Q: The target is gamma-glutamylcyclotransferase from Gammaproteobacteria.

Target sequence: MNSLFVYGSLAPGQSNQHLLAELPGSWQPAHVQGRLEQLSRGAAKGYLAIELDDKADEVPGLLFCSKALAGFWPRLDAFEGVAYRRVLTSARLENGSQVEAYVYEINRR

Starting minibinder: MSEEKKKIKRYRKSMERLAKLMRKLRKVAEETKGESSEKLIEAAMKILKELSKDPYIKKLAYSVVRKDMLGVLIDRGDKKGLKELLKRYKKFVQ

A: All structures and binding effects here are computed, not measured.

Q: Binder Glu3 grazes target Gln38, Lys7 contacts target Leu10, Gly46 and Leu48, and Arg26 hydrogen-bonds to target Trp27's backbone. Is E3Y+K7R+R26K harmful or helpful to the complex?

A: Neither; it is predicted to be roughly neutral, so the start remains the parent. Tyr3 and Arg7 only graze target Gln38 and Lys26 has no steady partner, suggesting the lost contacts are dispensable.

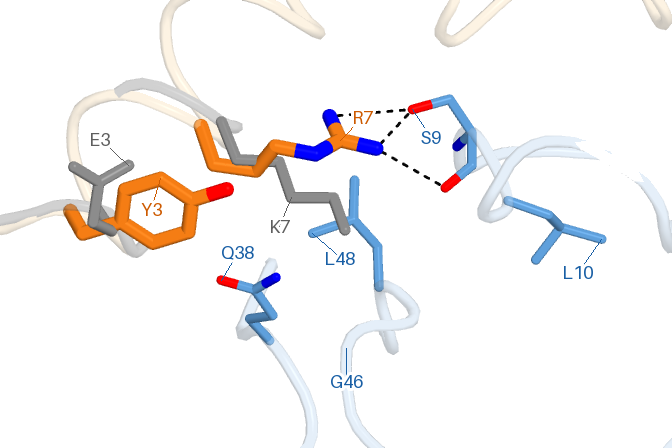
K7R and E3Y near target Leu10, Gln38 and Leu48, with old side chains gray, new ones orange and target residues blue. Throughout, dashed lines are the polar contacts of just the one model drawn; the text follows the consensus of the predictions, so the two can differ.

Q: Binder Ile8 rests against target Leu36, and Arg23 forms a salt bridge with target Glu94. True or false: I8F+R23N would favor binding.

A: False; it is predicted to disfavor binding strongly. No reliable pose emerges. Crowding by phenylalanine or losing the charge pair could be responsible.

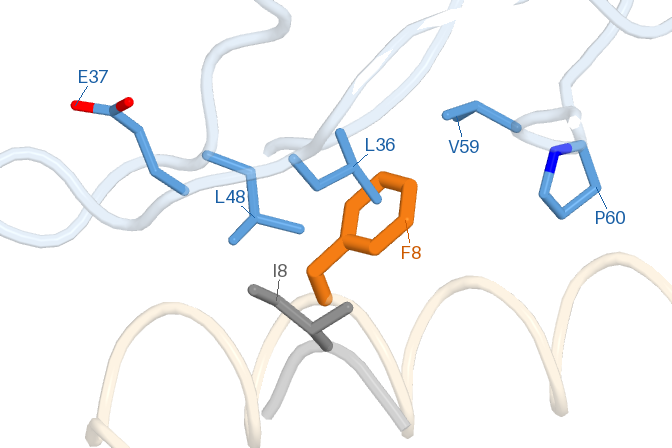
I8F laid onto the parent's pose, near target Leu36 and Leu48.

Q: Say we engineer E3N into the binder, where Glu3 brushes target Gln38. Gain, loss, or no real change?

A: No real change in predicted binding. Asn3 has no steady contact, which fits a peripheral position.

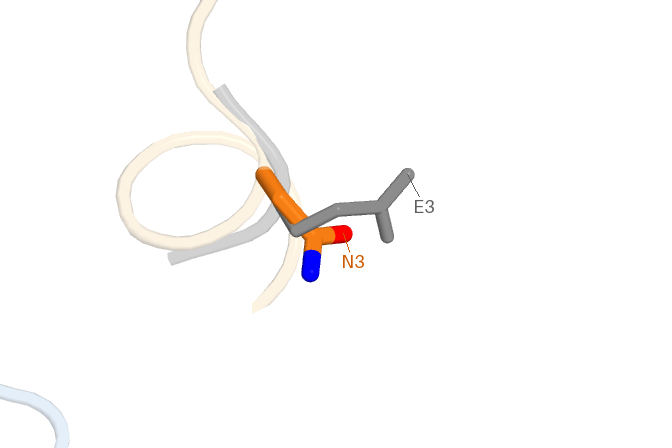
E3N, with no target residue close enough to draw.

Q: Binder Ala19 touches target Pro29, Leu60 target Gln17, Trp27 and Leu62, and Val64 target Trp27. What would you anticipate from A19I+L60N+V64W?

A: Essentially no change in modelled binding. Ile19 keeps target Pro29 and Trp64 skims target Pro12. Asn60 meets target Gly13 and Gln17 and hydrogen-bonds to target Gln14's backbone, perhaps offsetting lost nonpolar contact.

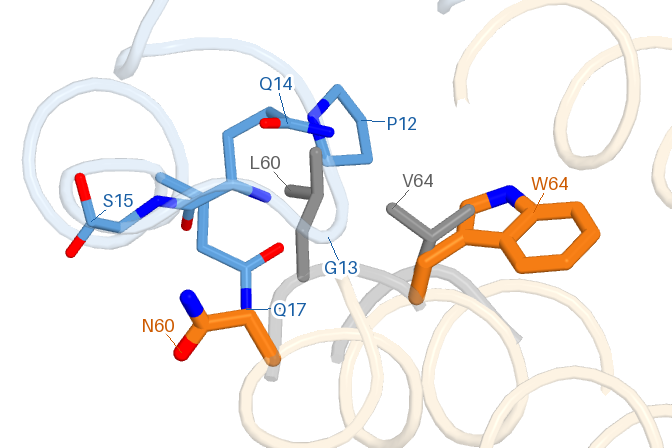
L60N and V64W near target Pro12, Gln14 and Gln17, with the parent laid onto the new pose.

Q: Is binding better after I8V, which shortens the binder side chain against target Leu36, or not?

A: Not. It's predicted to be far worse. Val8 still reaches that leucine, but contacts elsewhere disappear and binder Glu4 nears the like-charged target Glu37. Isoleucine's extra carbon may help seat the first helix.

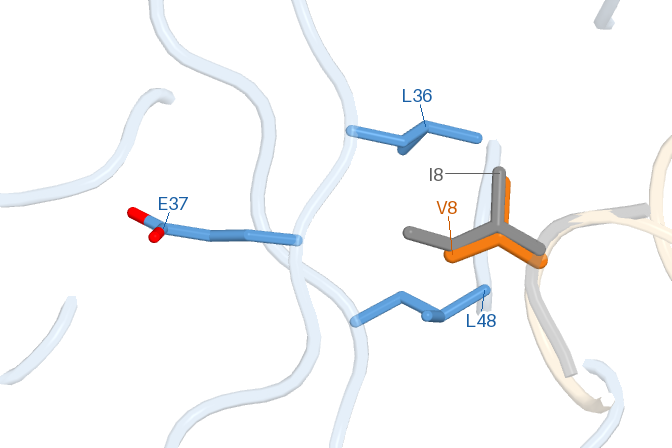
I8V beside target Leu36, Glu37 and Leu48.

Q: Binder Arg26 bonds to target Trp27's backbone, while Lys67 touches that tryptophan and bonds to the target backbone at Ala21 and Leu23. Is R26N+K67S better, worse, or the same as the parent?

A: Better, by prediction, and it becomes the parent. Asn26 has no steady partner, Ser67 hydrogen-bonds to target Gly25's backbone, and binder Met22 gains target Gln28. A short polar residue may suit this target loop, though neither change is isolated.

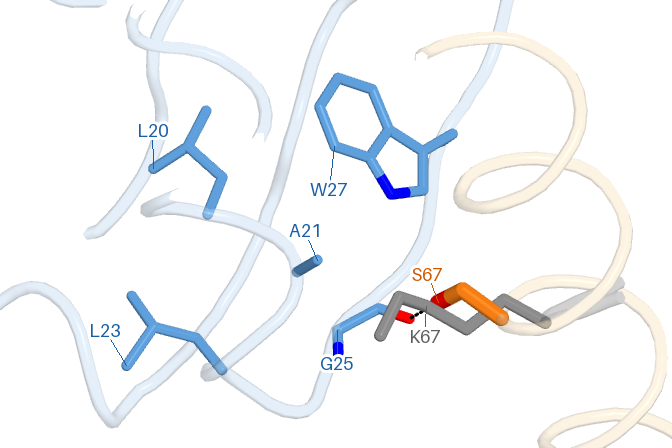
K67S near target Ala21, Leu23, Gly25 and Trp27.

Q: Binder Tyr11 contacts target Tyr7, Gly8, Leu36, Leu48 and Pro60; Met22 contacts target Trp27, Gln28, Pro29 and Leu62. Is Y11T+M22Y harmful or helpful?

A: Neither; it is modelled as roughly neutral. Thr11 keeps only target Leu48, and Tyr22 only target Trp27. The pose shifts, and new contacts, including binder Met15 with target Tyr7, may compensate.

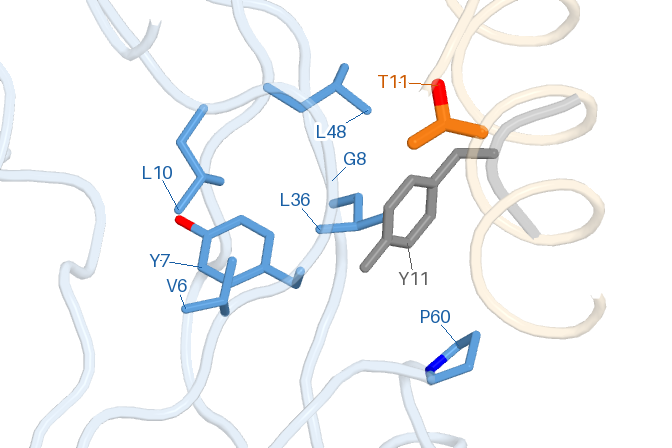
Y11T among target Tyr7, Leu36, Leu48 and Pro60.

Q: Binder Met15 lies against target Pro60, Gly61 and Leu62, Leu60 against target Trp27 and Leu62, and Ser67 bonds to target Gly25. True or false: M15W+L60N+S67L would favor binding.

A: False; predicted binding is far worse, with no dependable pose. Tryptophan may be too bulky, and leucine lacks serine's hydroxyl, but the blame cannot be apportioned.

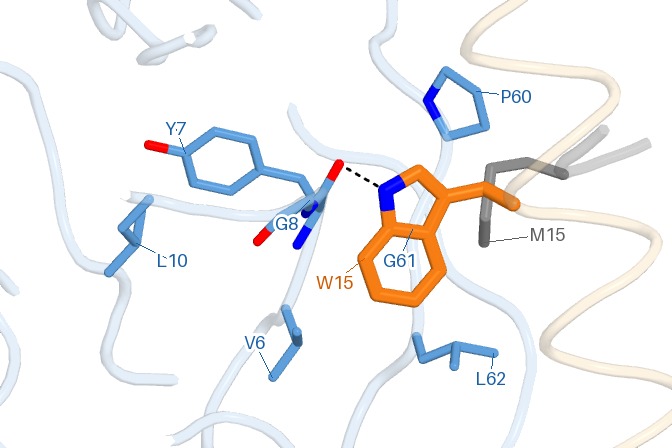
M15W near target Tyr7, Pro60, Gly61 and Leu62.

Q: Say we make S67T alone, at the binder serine bonded to target Gly25. Gain, loss, or no real change?

A: A predicted gain, making this mutant the parent. Thr67 nestles against target Gly25 and Trp27, binder Ser63 gains target Ala21, and binder Asp68 bonds to target Trp27's backbone. The added methyl may improve the fit in this context.

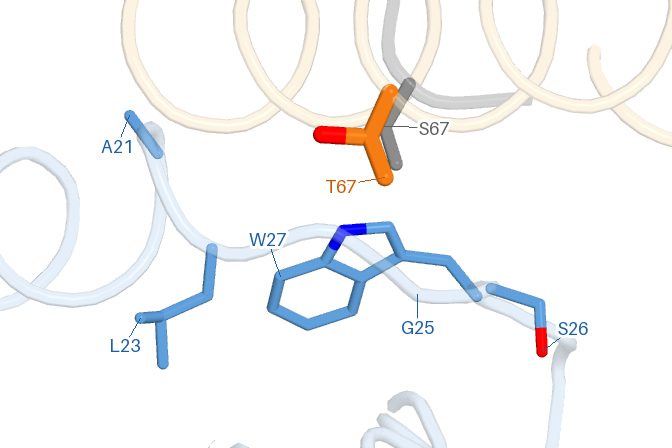
S67T beside target Ala21, Gly25 and Trp27.

Q: Binder Leu18 touches target Leu62, Tyr56 grazes target Leu10, and Asp68 bonds to target Trp27. What would you anticipate from L18D+Y56I+D68W?

A: A steep predicted decline. Asp18 only skims target Pro12 and Leu62, Ile56 has no steady contact, and Trp68 brushes target Gly25. Charge beside a nonpolar patch and the lost hydrogen bond are both plausible costs.

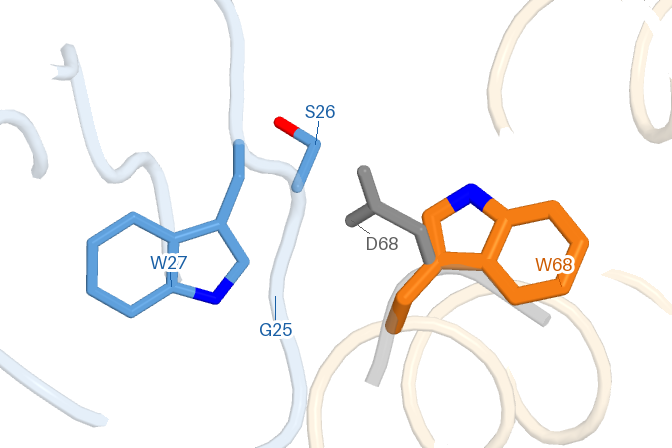
D68W near target Gly25, Ser26 and Trp27.

Q: Binder Tyr56 just reaches target Leu10. Is binding better after Y56F, or not?

A: Not better; it is predicted to be unchanged. Phe56 sits more firmly against that leucine, apparently to little benefit.

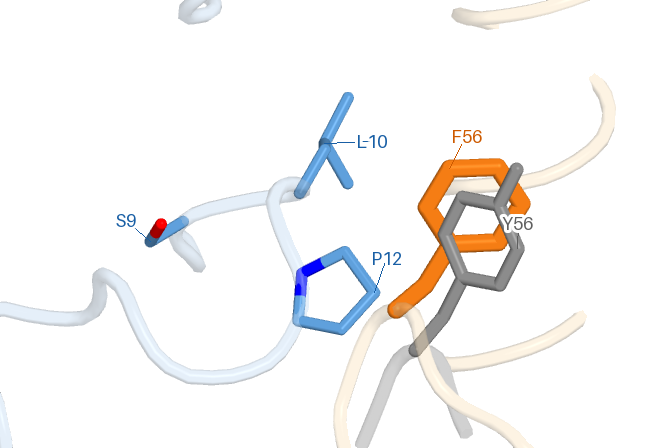
Y56F near target Ser9, Leu10 and Pro12.

Q: Binder Met15 spans target Pro60, Gly61 and Leu62, and Tyr56 skims target Leu10. Is M15A+Y56D better, worse, or the same?

A: Far worse, by prediction. Ala15 retains only target Pro60, while Asp56 makes a backbone-to-backbone hydrogen bond with target Ala11. Lost methionine packing is a likely cost, though aspartate may contribute.

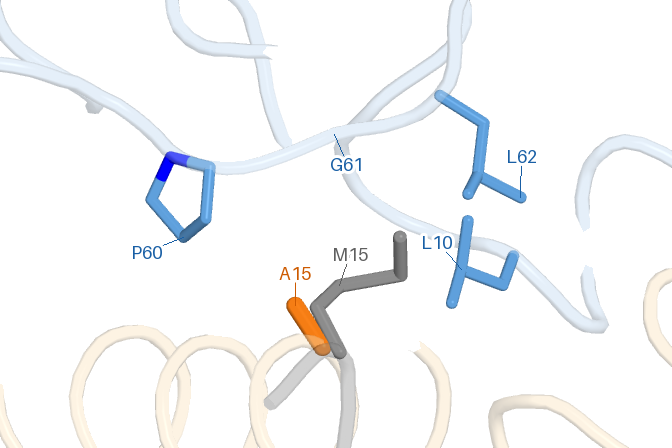
M15A beside target Pro60, Gly61 and Leu62.

Q: Binder Met22 contacts target Trp27, Gln28, Pro29 and Leu62, and Tyr56 brushes target Leu10. Is M22F+Y56E harmful or helpful?

A: Harmful, as modelled. Phe22 keeps only target Trp27 and Pro29, Glu56 grazes target Ser9, and binder Asp68 loses its hydrogen bond. A rigid ring may fit this pose less well than flexible methionine.

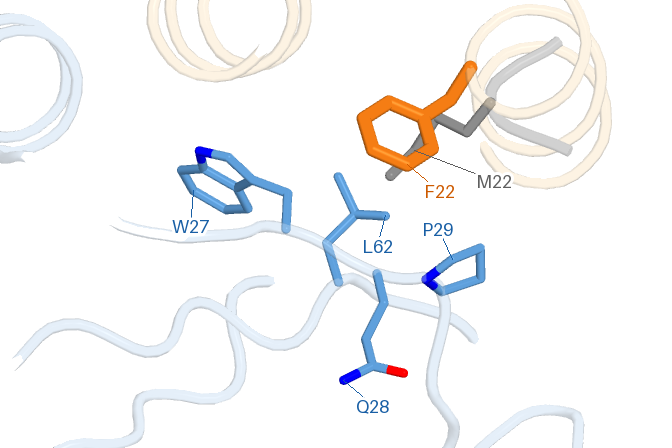
M22F near target Trp27, Gln28, Pro29 and Leu62.

Q: In this parent, Lys7 touches target Gln38 and Tyr56 grazes target Leu10. True or false: K7E+Y56E would favor binding.

A: False; binding is expected to be unaffected. Glu7 keeps target Gln38 and Glu56 has no steady partner. Both positions seem to tolerate negative charge, which casts suspicion on M22F in the previous mutant.

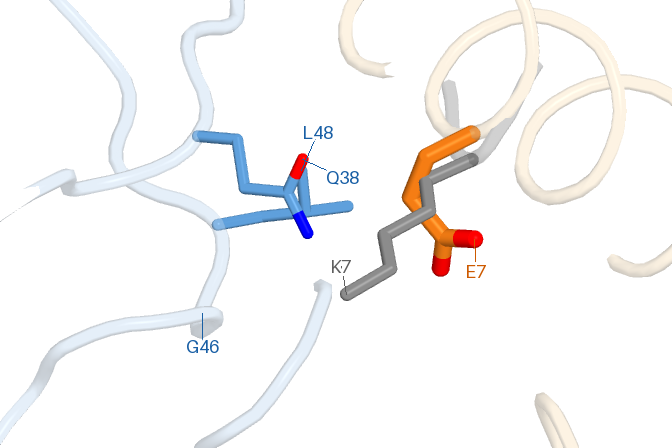
K7E near target Gln38, Gly46 and Leu48.

Q: Binder Ile8 meets target Leu36, Leu18 target Leu62, and Met22 target Trp27 through Pro29 plus Leu62. Say we engineer I8R+L18A+M22L. Gain, loss, or no real change?

A: A large predicted loss. Arg8 still meets target Leu36, but neither Ala18 nor Leu22 holds target Leu62. Uncovering one leucine and placing charge against the other may both hurt.

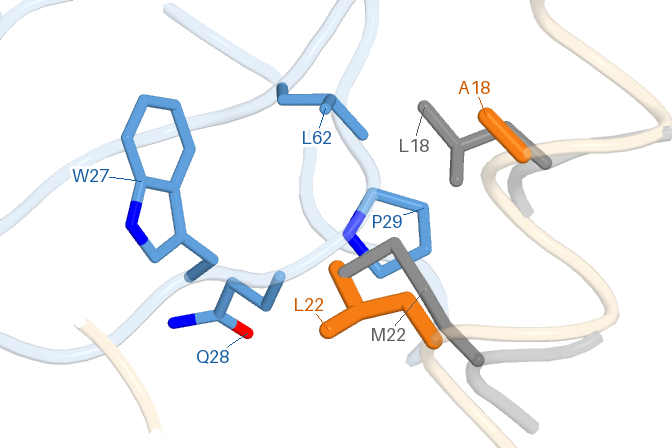
M22L and L18A near target Trp27, Pro29 and Leu62.

Q: Binder Met15 covers target Pro60 through Leu62, and Ser63 touches target Ala21. What would you anticipate from M15F+S63Y?

A: A sharp decline in computed binding. Phe15 keeps the same partners and Tyr63 adds target Leu20 and Trp27, but binder Met22 loses target Trp27 and Gln28. The larger rings may displace their neighbors.

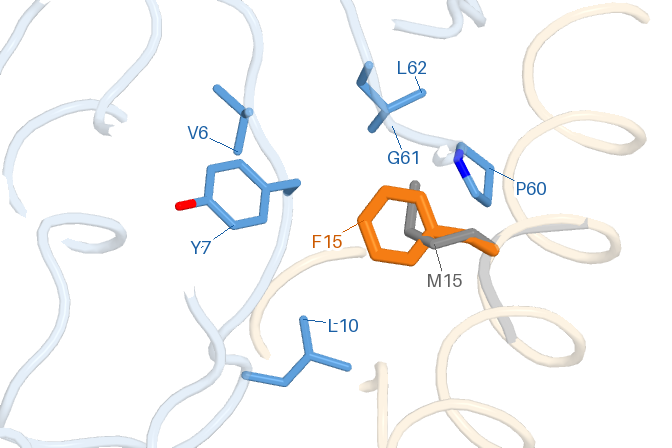
M15F among target Tyr7, Pro60, Gly61 and Leu62.

Q: Binder Ala19 touches target Pro29, while Met22 and Leu60 share target Trp27 and Leu62, among other partners. Is binding better after A19I+M22L+L60M, or not?

A: Not. It's predicted to be worse. Ile19 keeps target Pro29, but Leu22 merely skims target Leu62 and Met60 holds only target Gln17. Thinner nonpolar packing probably explains it.

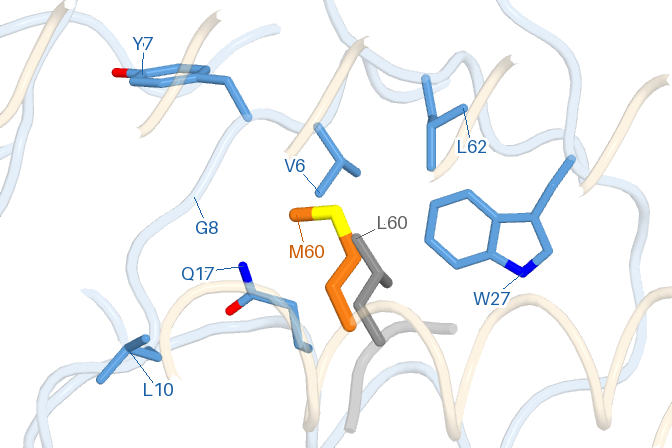
L60M near target Leu10, Gln17, Trp27 and Leu62.

Q: Binder loop residues Tyr56 and Ile57 graze target Leu10, and Thr67 rests against target Gly25 and Trp27. Is Y56L+I57T+T67S better, worse, or the same?

A: Better, by prediction, so it becomes the parent. Leu56 and Thr57 have no steady contacts. Ser67 touches target Ala21 and hydrogen-bonds to target Trp27 and the backbones of target Leu23 and Gly25. Since threonine beats serine as a single change, the loop changes may allow a different seating that suits serine.

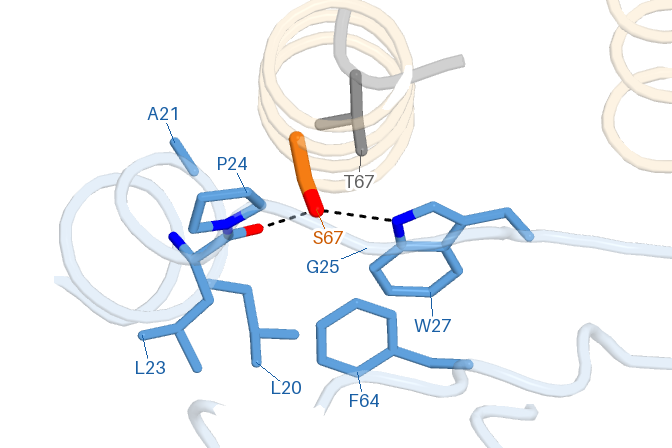
T67S among target Ala21, Leu23, Gly25 and Trp27.

Q: Binder Leu18 lies against target Leu62. Is L18P harmful or helpful?

A: Harmful, as modelled. Pro18 keeps that contact, but others along the first helix rearrange. Proline lacks a backbone amide hydrogen and probably strains the helix.

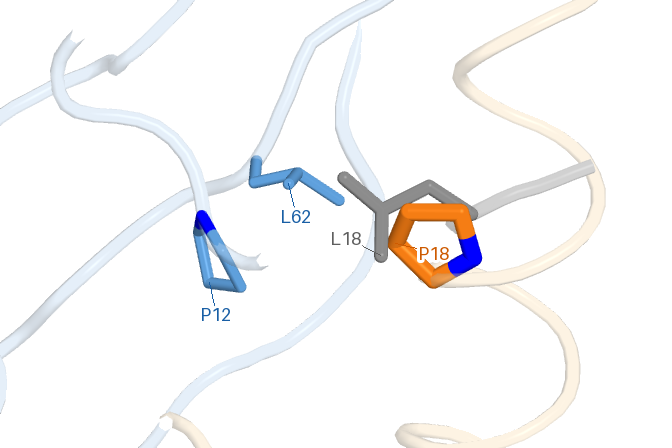
L18P near target Pro12 and Leu62.

Q: Which design is best overall?

A: The one carrying R26N+Y56L+I57T+K67S relative to the start. It is predicted to bind far better than the start, with a confidently modelled interface.

Final sequence: MSEEKKKIKRYRKSMERLAKLMRKLNKVAEETKGESSEKLIEAAMKILKELSKDPLTKKLAYSVVRSDMLGVLIDRGDKKGLKELLKRYKKFVQ

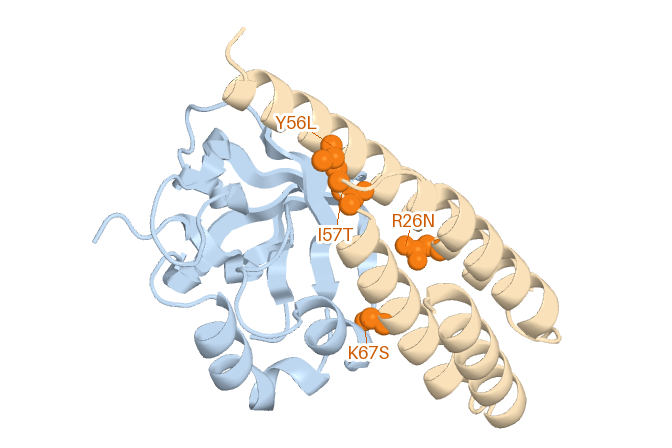
The whole final complex, with the target pale blue, the binder pale orange and side chains that differ from the start as orange spheres.

Q: What does this target want from a binder?

A: The predictions favor closely sized nonpolar side chains on the binder's first helix: Ile8 against target Leu36, Met15 against target Pro60 and Gly61, and Leu18 and Met22 against target Leu62. Binder Arg23 pairs with target Glu94, though its contribution is never isolated.

On the third helix, they favor a small hydroxyl side chain at binder position 67, serine or threonine depending on context, beside target Gly25 and Trp27, with binder Asp68 bonding to the neighboring target backbone. Binder positions 3, 7 and 56 appear tolerant.

They disfavor shortening binder Ile8 and putting proline at 18. Less certainly, because the changes come in groups, they also disfavor alanine or aromatic rings at 15, charge at 8 or 18, and leucine or phenylalanine at 22.